# Designing a minibinder against a GFA family protein

A phenylalanine on an exposed strand marks this site on the target, a GFA family protein from Gammaproteobacteria. The 90-residue starting binder covers it with helix 2 and strand 3. All structures and binding outcomes here are computed predictions, not laboratory measurements.

Target sequence: MSNQHFGSCLCGNVKFELSGNFQSFFLCHCTRCQKDSGSSYAANLFAKGGLLTWLQGETSVITYQHPNSLHTKSFCQNCGSALPTLADSINCVLVPAGCLDPSLSD

Starting binder: GNHKILITLKYINGGEVVEVSSFEELKKELKRILKKEGSNANVDILVENIEYMYIRDLDPDNPSKPFVVDMFQRIGGKTLKFEITIRRLQ

Predicted structure:
Amino acid sequence: MSNQHFGSCLCGNVKFELSGNFQSFFLCHCTRCQKDSGSSYAANLFAKGGLLTWLQGETSVITYQHPNSLHTKSFCQNCGSALPTLADSINCVLVPAGCLDPSLSD
Amino acid sequence: GNHKILITLKYINGGEVVEVSSFEELKKELKRILKKEGSNANVDILVENIEYMYIRDLDPDNPSKPFVVDMFQRIGGKTLKFEITIRRLQ
Repeated sequence: MSNQHFGSCLCGNVKFELSGNFQSFFLCHCTRCQKDSGSSYAANLFAKGGLLTWLQGETSVITYQHPNSLHTKSFCQNCGSALPTLADSINCVLVPAGCLDPSLSD
Repeated sequence: GNHKILITLKYINGGEVVEVSSFEELKKELKRILKKEGSNANVDILVENIEYMYIRDLDPDNPSKPFVVDMFQRIGGKTLKFEITIRRLQ
């Protein structure tokens, strides 16, 4: 069975489900990750072949593409919270760990 | 591209440090360590994720800044920690 994960933005307007498994947990210390997150690192999860479904508020999701790079940021336009984005070149869903809701069914 | 790199793989739990010059060599070293620890992790996917983040961070205006990522692997209830540093040599 595939694992299901649920998440949301800070204001609650955006809700999502991710079907898939995380291969590893990464803390990325690069400068772009620091600027993106406003933290000394970005906490990233990758779901290879994962299926991301927006359950609520998809029209509030904004994706910024940094010029001349692969760096993208998806976020809620209302509260700014980071949300999952597609890393299509490697067939992954990239998930900021902090946007996941605690799971009661894993 | 094909620019030269130095990859430092630091396996924290085992106190091992390895330097390699390619992502293929990184795969070999990670496979060796994870197999020794009893892991079934797909190292090809892990290294693909690391390379993706490295390429995403490339900055033509600051090519000498090292890329640093911590990677965590859970095996049988314990967590293995790795630090991967990638430096561009040219």

That phenylalanine is target F26. The binder's helix lies against target F26 and F46, while its strand forms backbone hydrogen bonds with target F25, L27 and H29. Every substitution is in the binder, and each trial is made from and compared with the running best.

## Trial 1: R56Y/D70E

Problem: Does R56Y/D70E favour or disfavour binding?

Solution: It is predicted to disfavour binding. In the helix, Y56 still touches target L70 but loses arginine's contact with target H71 and backbone hydrogen bond to target R32. E70 preserves the strand's hydrogen bonds, so position 56 seems the likelier cause.

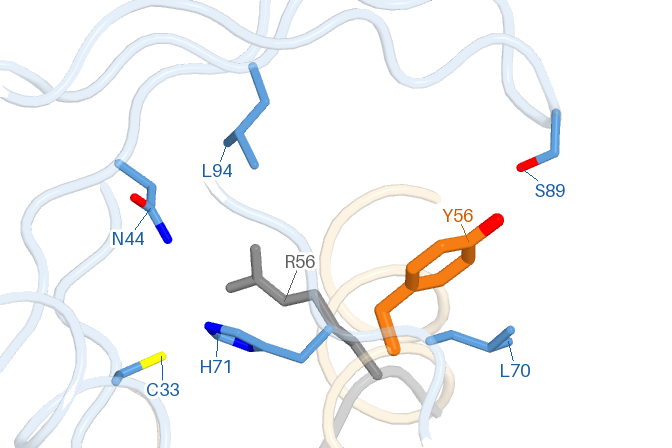
R56Y near target L70 and H71, with the old side chain gray, the new one orange and target residues blue. In every panel, a dashed line is a polar contact in that particular model; a bond that most other predictions lack is treated as absent in the text.

## Trial 2: Y52F/D57V/V68P/D70Y

Problem: Could you tell me whether Y52F/D57V/V68P/D70Y is likely to hurt the interaction?

Solution: Yes, it is predicted to hurt badly. The variant cannot be placed reliably, so its contacts are unknown. Proline lacks an amide hydrogen and might disrupt binder V68's backbone pairing with target H29, but no substitution is isolated.

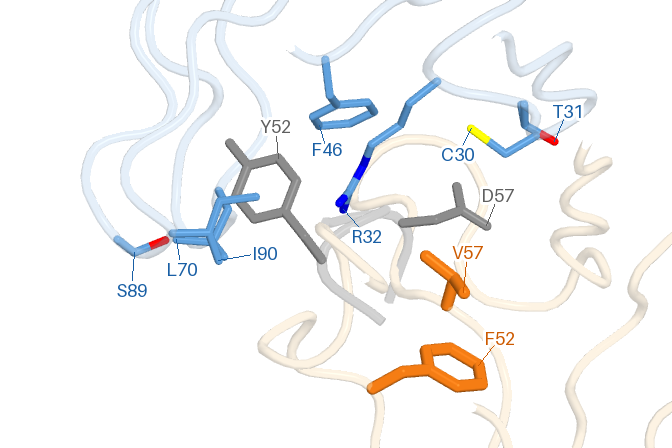
Y52F/D57V laid onto the earlier design's pose, near target C30, F46 and I90.

## Trial 3: M53K/R56N/V69W/F72W

Problem: Any binding benefit from M53K/R56N/V69W/F72W?

Solution: None, it is a large predicted liability. Helix positions 53 and 56 lose target F26 and H71 respectively. On the strand, W72 drops a hydrogen bond to target S24, and W69 reaches target F46 as binder Y52 loses it, which suggests crowding.

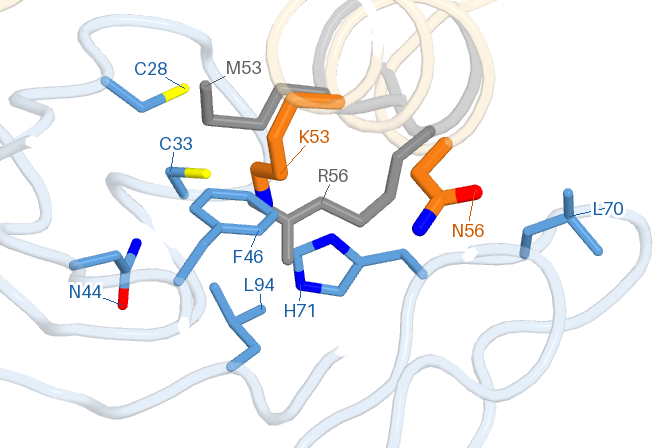
M53K/R56N near target F46, L70 and H71.

## Trial 4: K65R/D70H

Problem: Is K65R/D70H neutral for binding?

Solution: No, it is modelled as detrimental. Loop residue 65 trades its hydrogen bond to target T31 for a place near target R32, where like charges may repel. Binder H70 retains both of aspartate's hydrogen bonds.

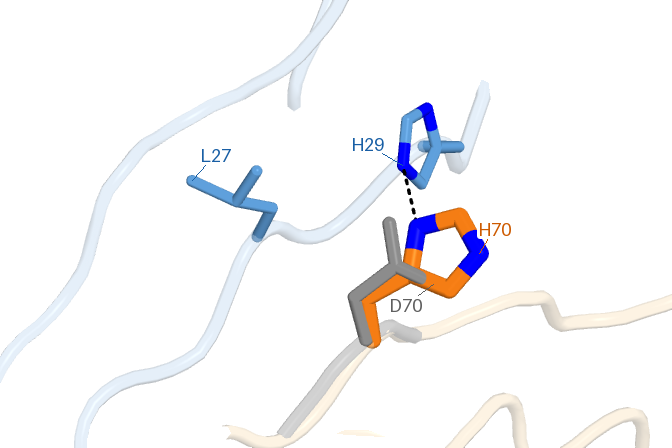
D70H beside target L27 and H29.

## Trial 5: N49Q/M53Q

Problem: Is binding favoured or disfavoured by N49Q/M53Q?

Solution: Predicted binding is favoured, and this becomes the running best. Both helix positions stay against target F26 and F46, while the longer Q49 adds a hydrogen bond to target Q23. That reach may explain the gain, though neither glutamine is tested alone.

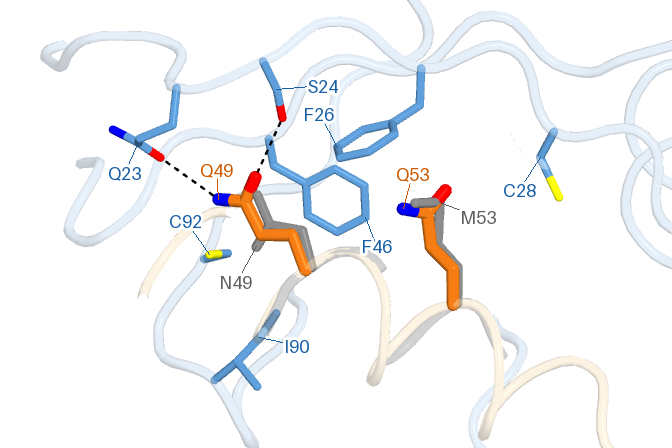
N49Q/M53Q near target Q23, F26 and F46.

## Trial 6: R56N/L58V/K65R/V68G

Problem: Would you expect R56N/L58V/K65R/V68G to hurt the interaction?

Solution: Yes, the prediction is that it hurts. The shorter N56 loses target R32 and H71, and R65 loses the hydrogen bond to target T31. V58 and G68 keep their backbone bonds, but glycine has no side chain to rest against target H29.

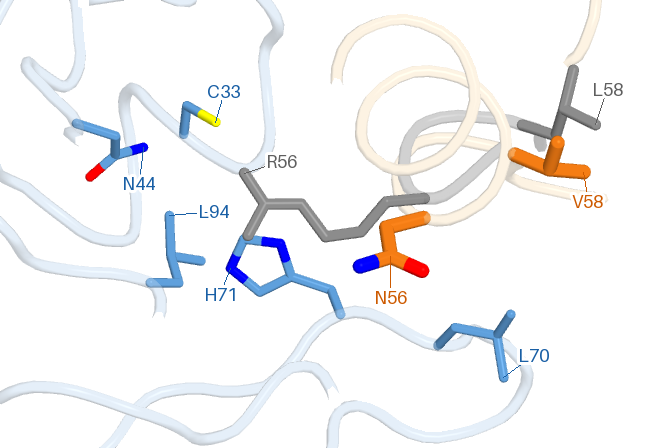
R56N/L58V near target L70 and H71.

## Trial 7: V69L/D70L

Problem: Does V69L/D70L bring any binding benefit?

Solution: None, it is a computed liability. Binder L69 covers target F26 and C28 as valine did. Binder L70 cannot make aspartate's side-chain hydrogen bond to target H29, and binder V68 stops packing against that histidine, both plausible costs.

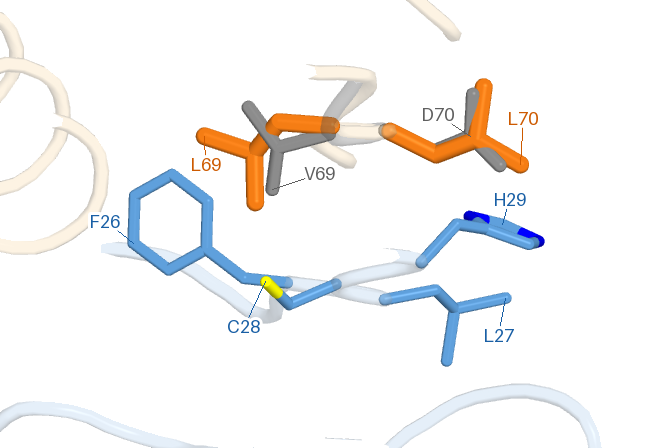
V69L/D70L along target F26, L27, C28 and H29.

## Trial 8: I45M/Y52M

Problem: Is I45M/Y52M a neutral change?

Solution: No, it is strongly detrimental to predicted binding. In the helix, M45 keeps target Q23 and K48, but M52 loses target A87, and binder R56 loses its bond to target R32. A flexible chain may fit between target F46, A87 and I90 less well than a ring.

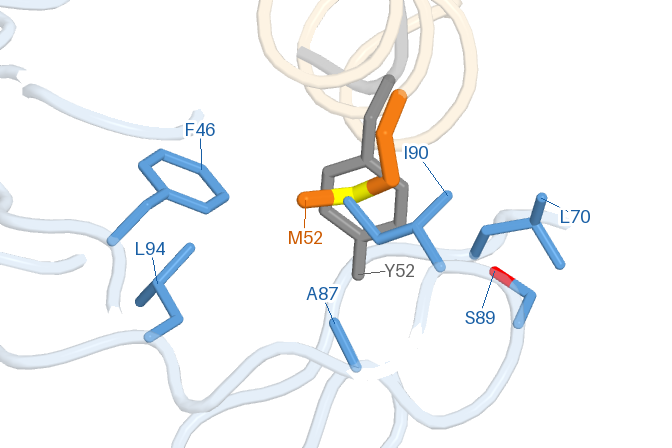
Y52M among target F46, A87 and I90.

## Trial 9: I45A/Q53K/D57A/F72W

Problem: Does I45A/Q53K/D57A/F72W favour or disfavour binding?

Solution: It disfavours modelled binding. The small A45 only grazes target Q23 and K48, and binder Q49 and Q73 lose their hydrogen bonds to target Q23. K53 leaves target F26 for target C28 and N44, while A57 and W72 keep their partners. Loosening around target Q23 may outweigh the gains.

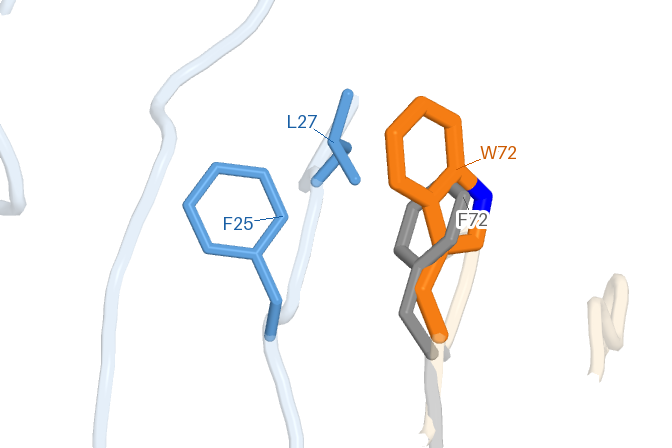
F72W beside target F25 and L27.

## Trial 10: E48Y/F72E

Problem: Could you say whether E48Y/F72E is likely to hurt?

Solution: Yes, it is expected to hurt binding severely. Binder Y48 forfeits the salt bridge with target K48. E72 keeps its backbone pairing but loses target L27 and sets a charge against target F25, probably a poor match for that nonpolar patch.

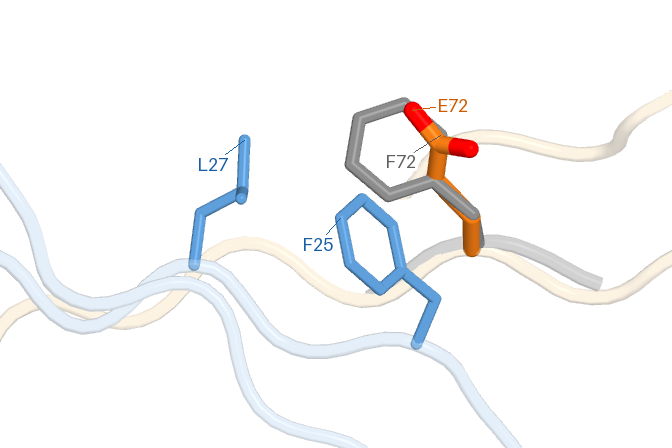
F72E beside target F25 and L27.

## Trial 11: I45V/D59N/K65R/D70E

Problem: Any gain in binding from I45V/D59N/K65R/D70E?

Solution: Neither benefit nor harm is predicted, so the running best stays. V45 still meets target Q23 and K48, E70 still bonds to target L27 and H29, and N59 remains peripheral. R65 loses the hydrogen bond to target T31, which therefore seems dispensable.

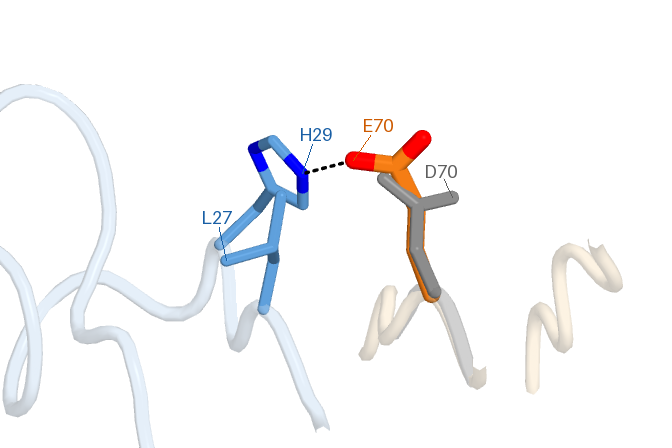
D70E beside target L27 and H29.

## Trial 12: Q49Y/R56Q

Problem: As far as binding goes, is Q49Y/R56Q neutral?

Solution: No, it is computed to be highly detrimental. Y49 loses the hydrogen bond to target Q23, and Q56 loses target R32 and H71. Binder Y52 and Q53 both come away from target F46, perhaps displaced by the new ring.

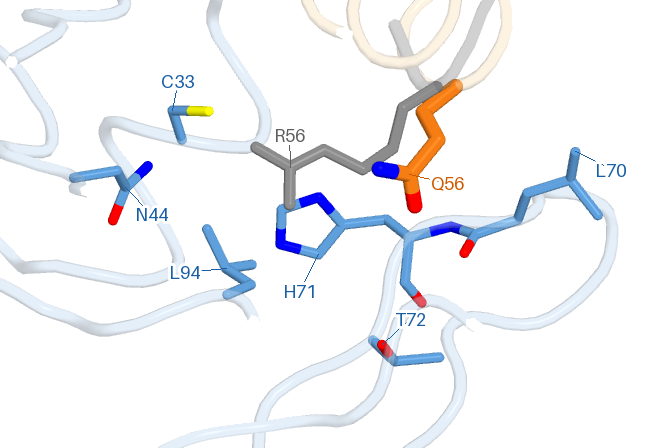
R56Q near target L70, H71 and T72.

## Trial 13: L46K/R56F/K65R/Q73N

Problem: Would L46K/R56F/K65R/Q73N favour or disfavour binding?

Solution: It greatly disfavours predicted binding. F56 lies against target L70 and H71 without bonding to target R32, and the shorter N73 loses its hold on the backbone of target Q23. Hydrogen bonds from K46 to that backbone and from R65 to target T31 apparently cannot compensate.

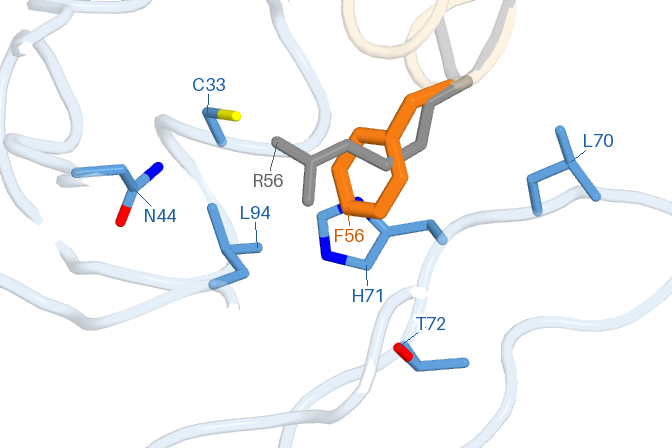
R56F near target L70, H71 and T72.

## Trial 14: L46P/F72I

Problem: May I ask whether L46P/F72I is likely to hurt the interaction?

Solution: Yes, it hurts in the prediction. Binder position 46 shifts from target Q23 to F26, and binder I45 loses target Q23 and K48, possibly because proline distorts the helix. I72 keeps phenylalanine's partners, target F25 and L27.

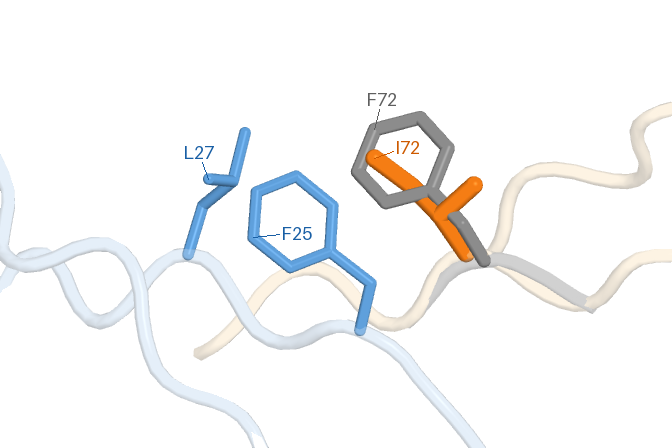
F72I beside target F25 and L27.

## Trial 15: I45V/L46I/L58A/V69L

Problem: Any binding benefit from I45V/L46I/L58A/V69L?

Solution: Yes, a predicted benefit, making this the running best. V45 and L69 keep their partners, I46 only brushes the target, and A58 loses a backbone bond to target R32. Elsewhere, binder R56 gains a hydrogen bond to the backbone of target T72, and binder D70 packs against target L27. The benefit may be indirect, and no single substitution can be credited.

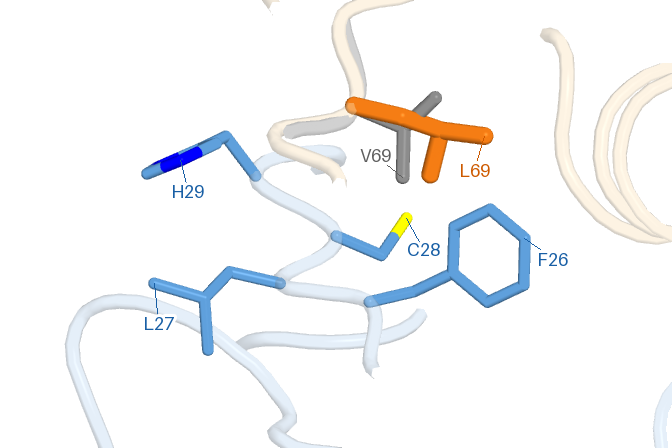
V69L near target F26 and C28.

## Trial 16: F67D/M71Y

Problem: Is F67D/M71Y neutral for binding?

Solution: No, it is predicted to be detrimental. D67 gives up most of the ring's contact with target C28 and C30. Y71 stays against target S24 and F26, but binder Q73 loses its hydrogen bonds to target Q23 and S24, so both ends of the strand may suffer.

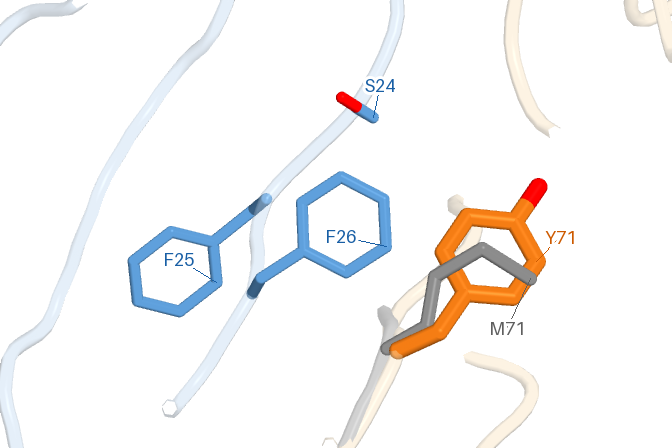
M71Y near target S24, F25 and F26.

## What this target wants from a binder

The overall best comes from trial 15. It carries I45V/L46I/N49Q/M53Q/L58A/V69L, has a confidently modelled interface and is predicted to bind far better than the start.

Final binder: GNHKILITLKYINGGEVVEVSSFEELKKELKRILKKEGSNANVDVIVEQIEYQYIRDADPDNPSKPFVLDMFQRIGGKTLKFEITIRRLQ

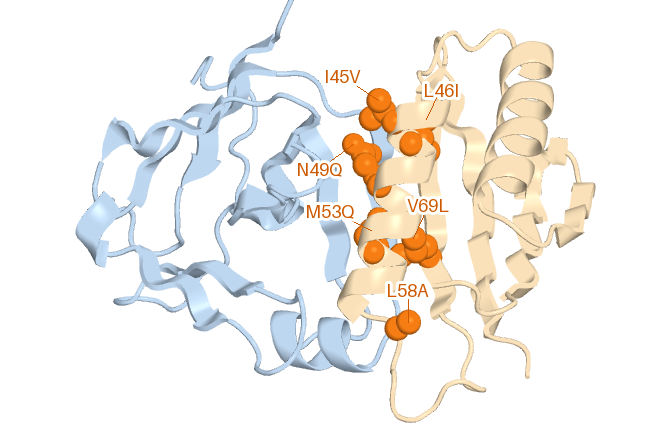
The final complex, with the target pale blue, the binder pale orange and side chains that differ from the start as orange spheres.

The predictions favour a binder strand whose positions 68, 70 and 72 pair with the backbone of target H29, L27 and F25. Nonpolar side chains suit it: F67 against target C28 and C30, leucine or valine at 69 against target F26, and F72 against target F25 and L27. An acid at binder position 70 bonds to target H29, and binder Q73 to target Q23 and S24.

On the helix, they favour a branched nonpolar residue at 45, E48 opposite target K48, glutamines at 49 and 53 over target F26 and F46, and Y52 beside target A87 and I90. Binder R56 combines packing with hydrogen bonds to target R32, H71 and T72, and every variant replacing it fares worse.

Because the substitutions come in groups, advice on single positions is inference. With that caution, the predictions favour avoiding proline in the contacting helix or strand, bulky rings at binder positions 49 and 69, and acids in place of binder F67 or F72.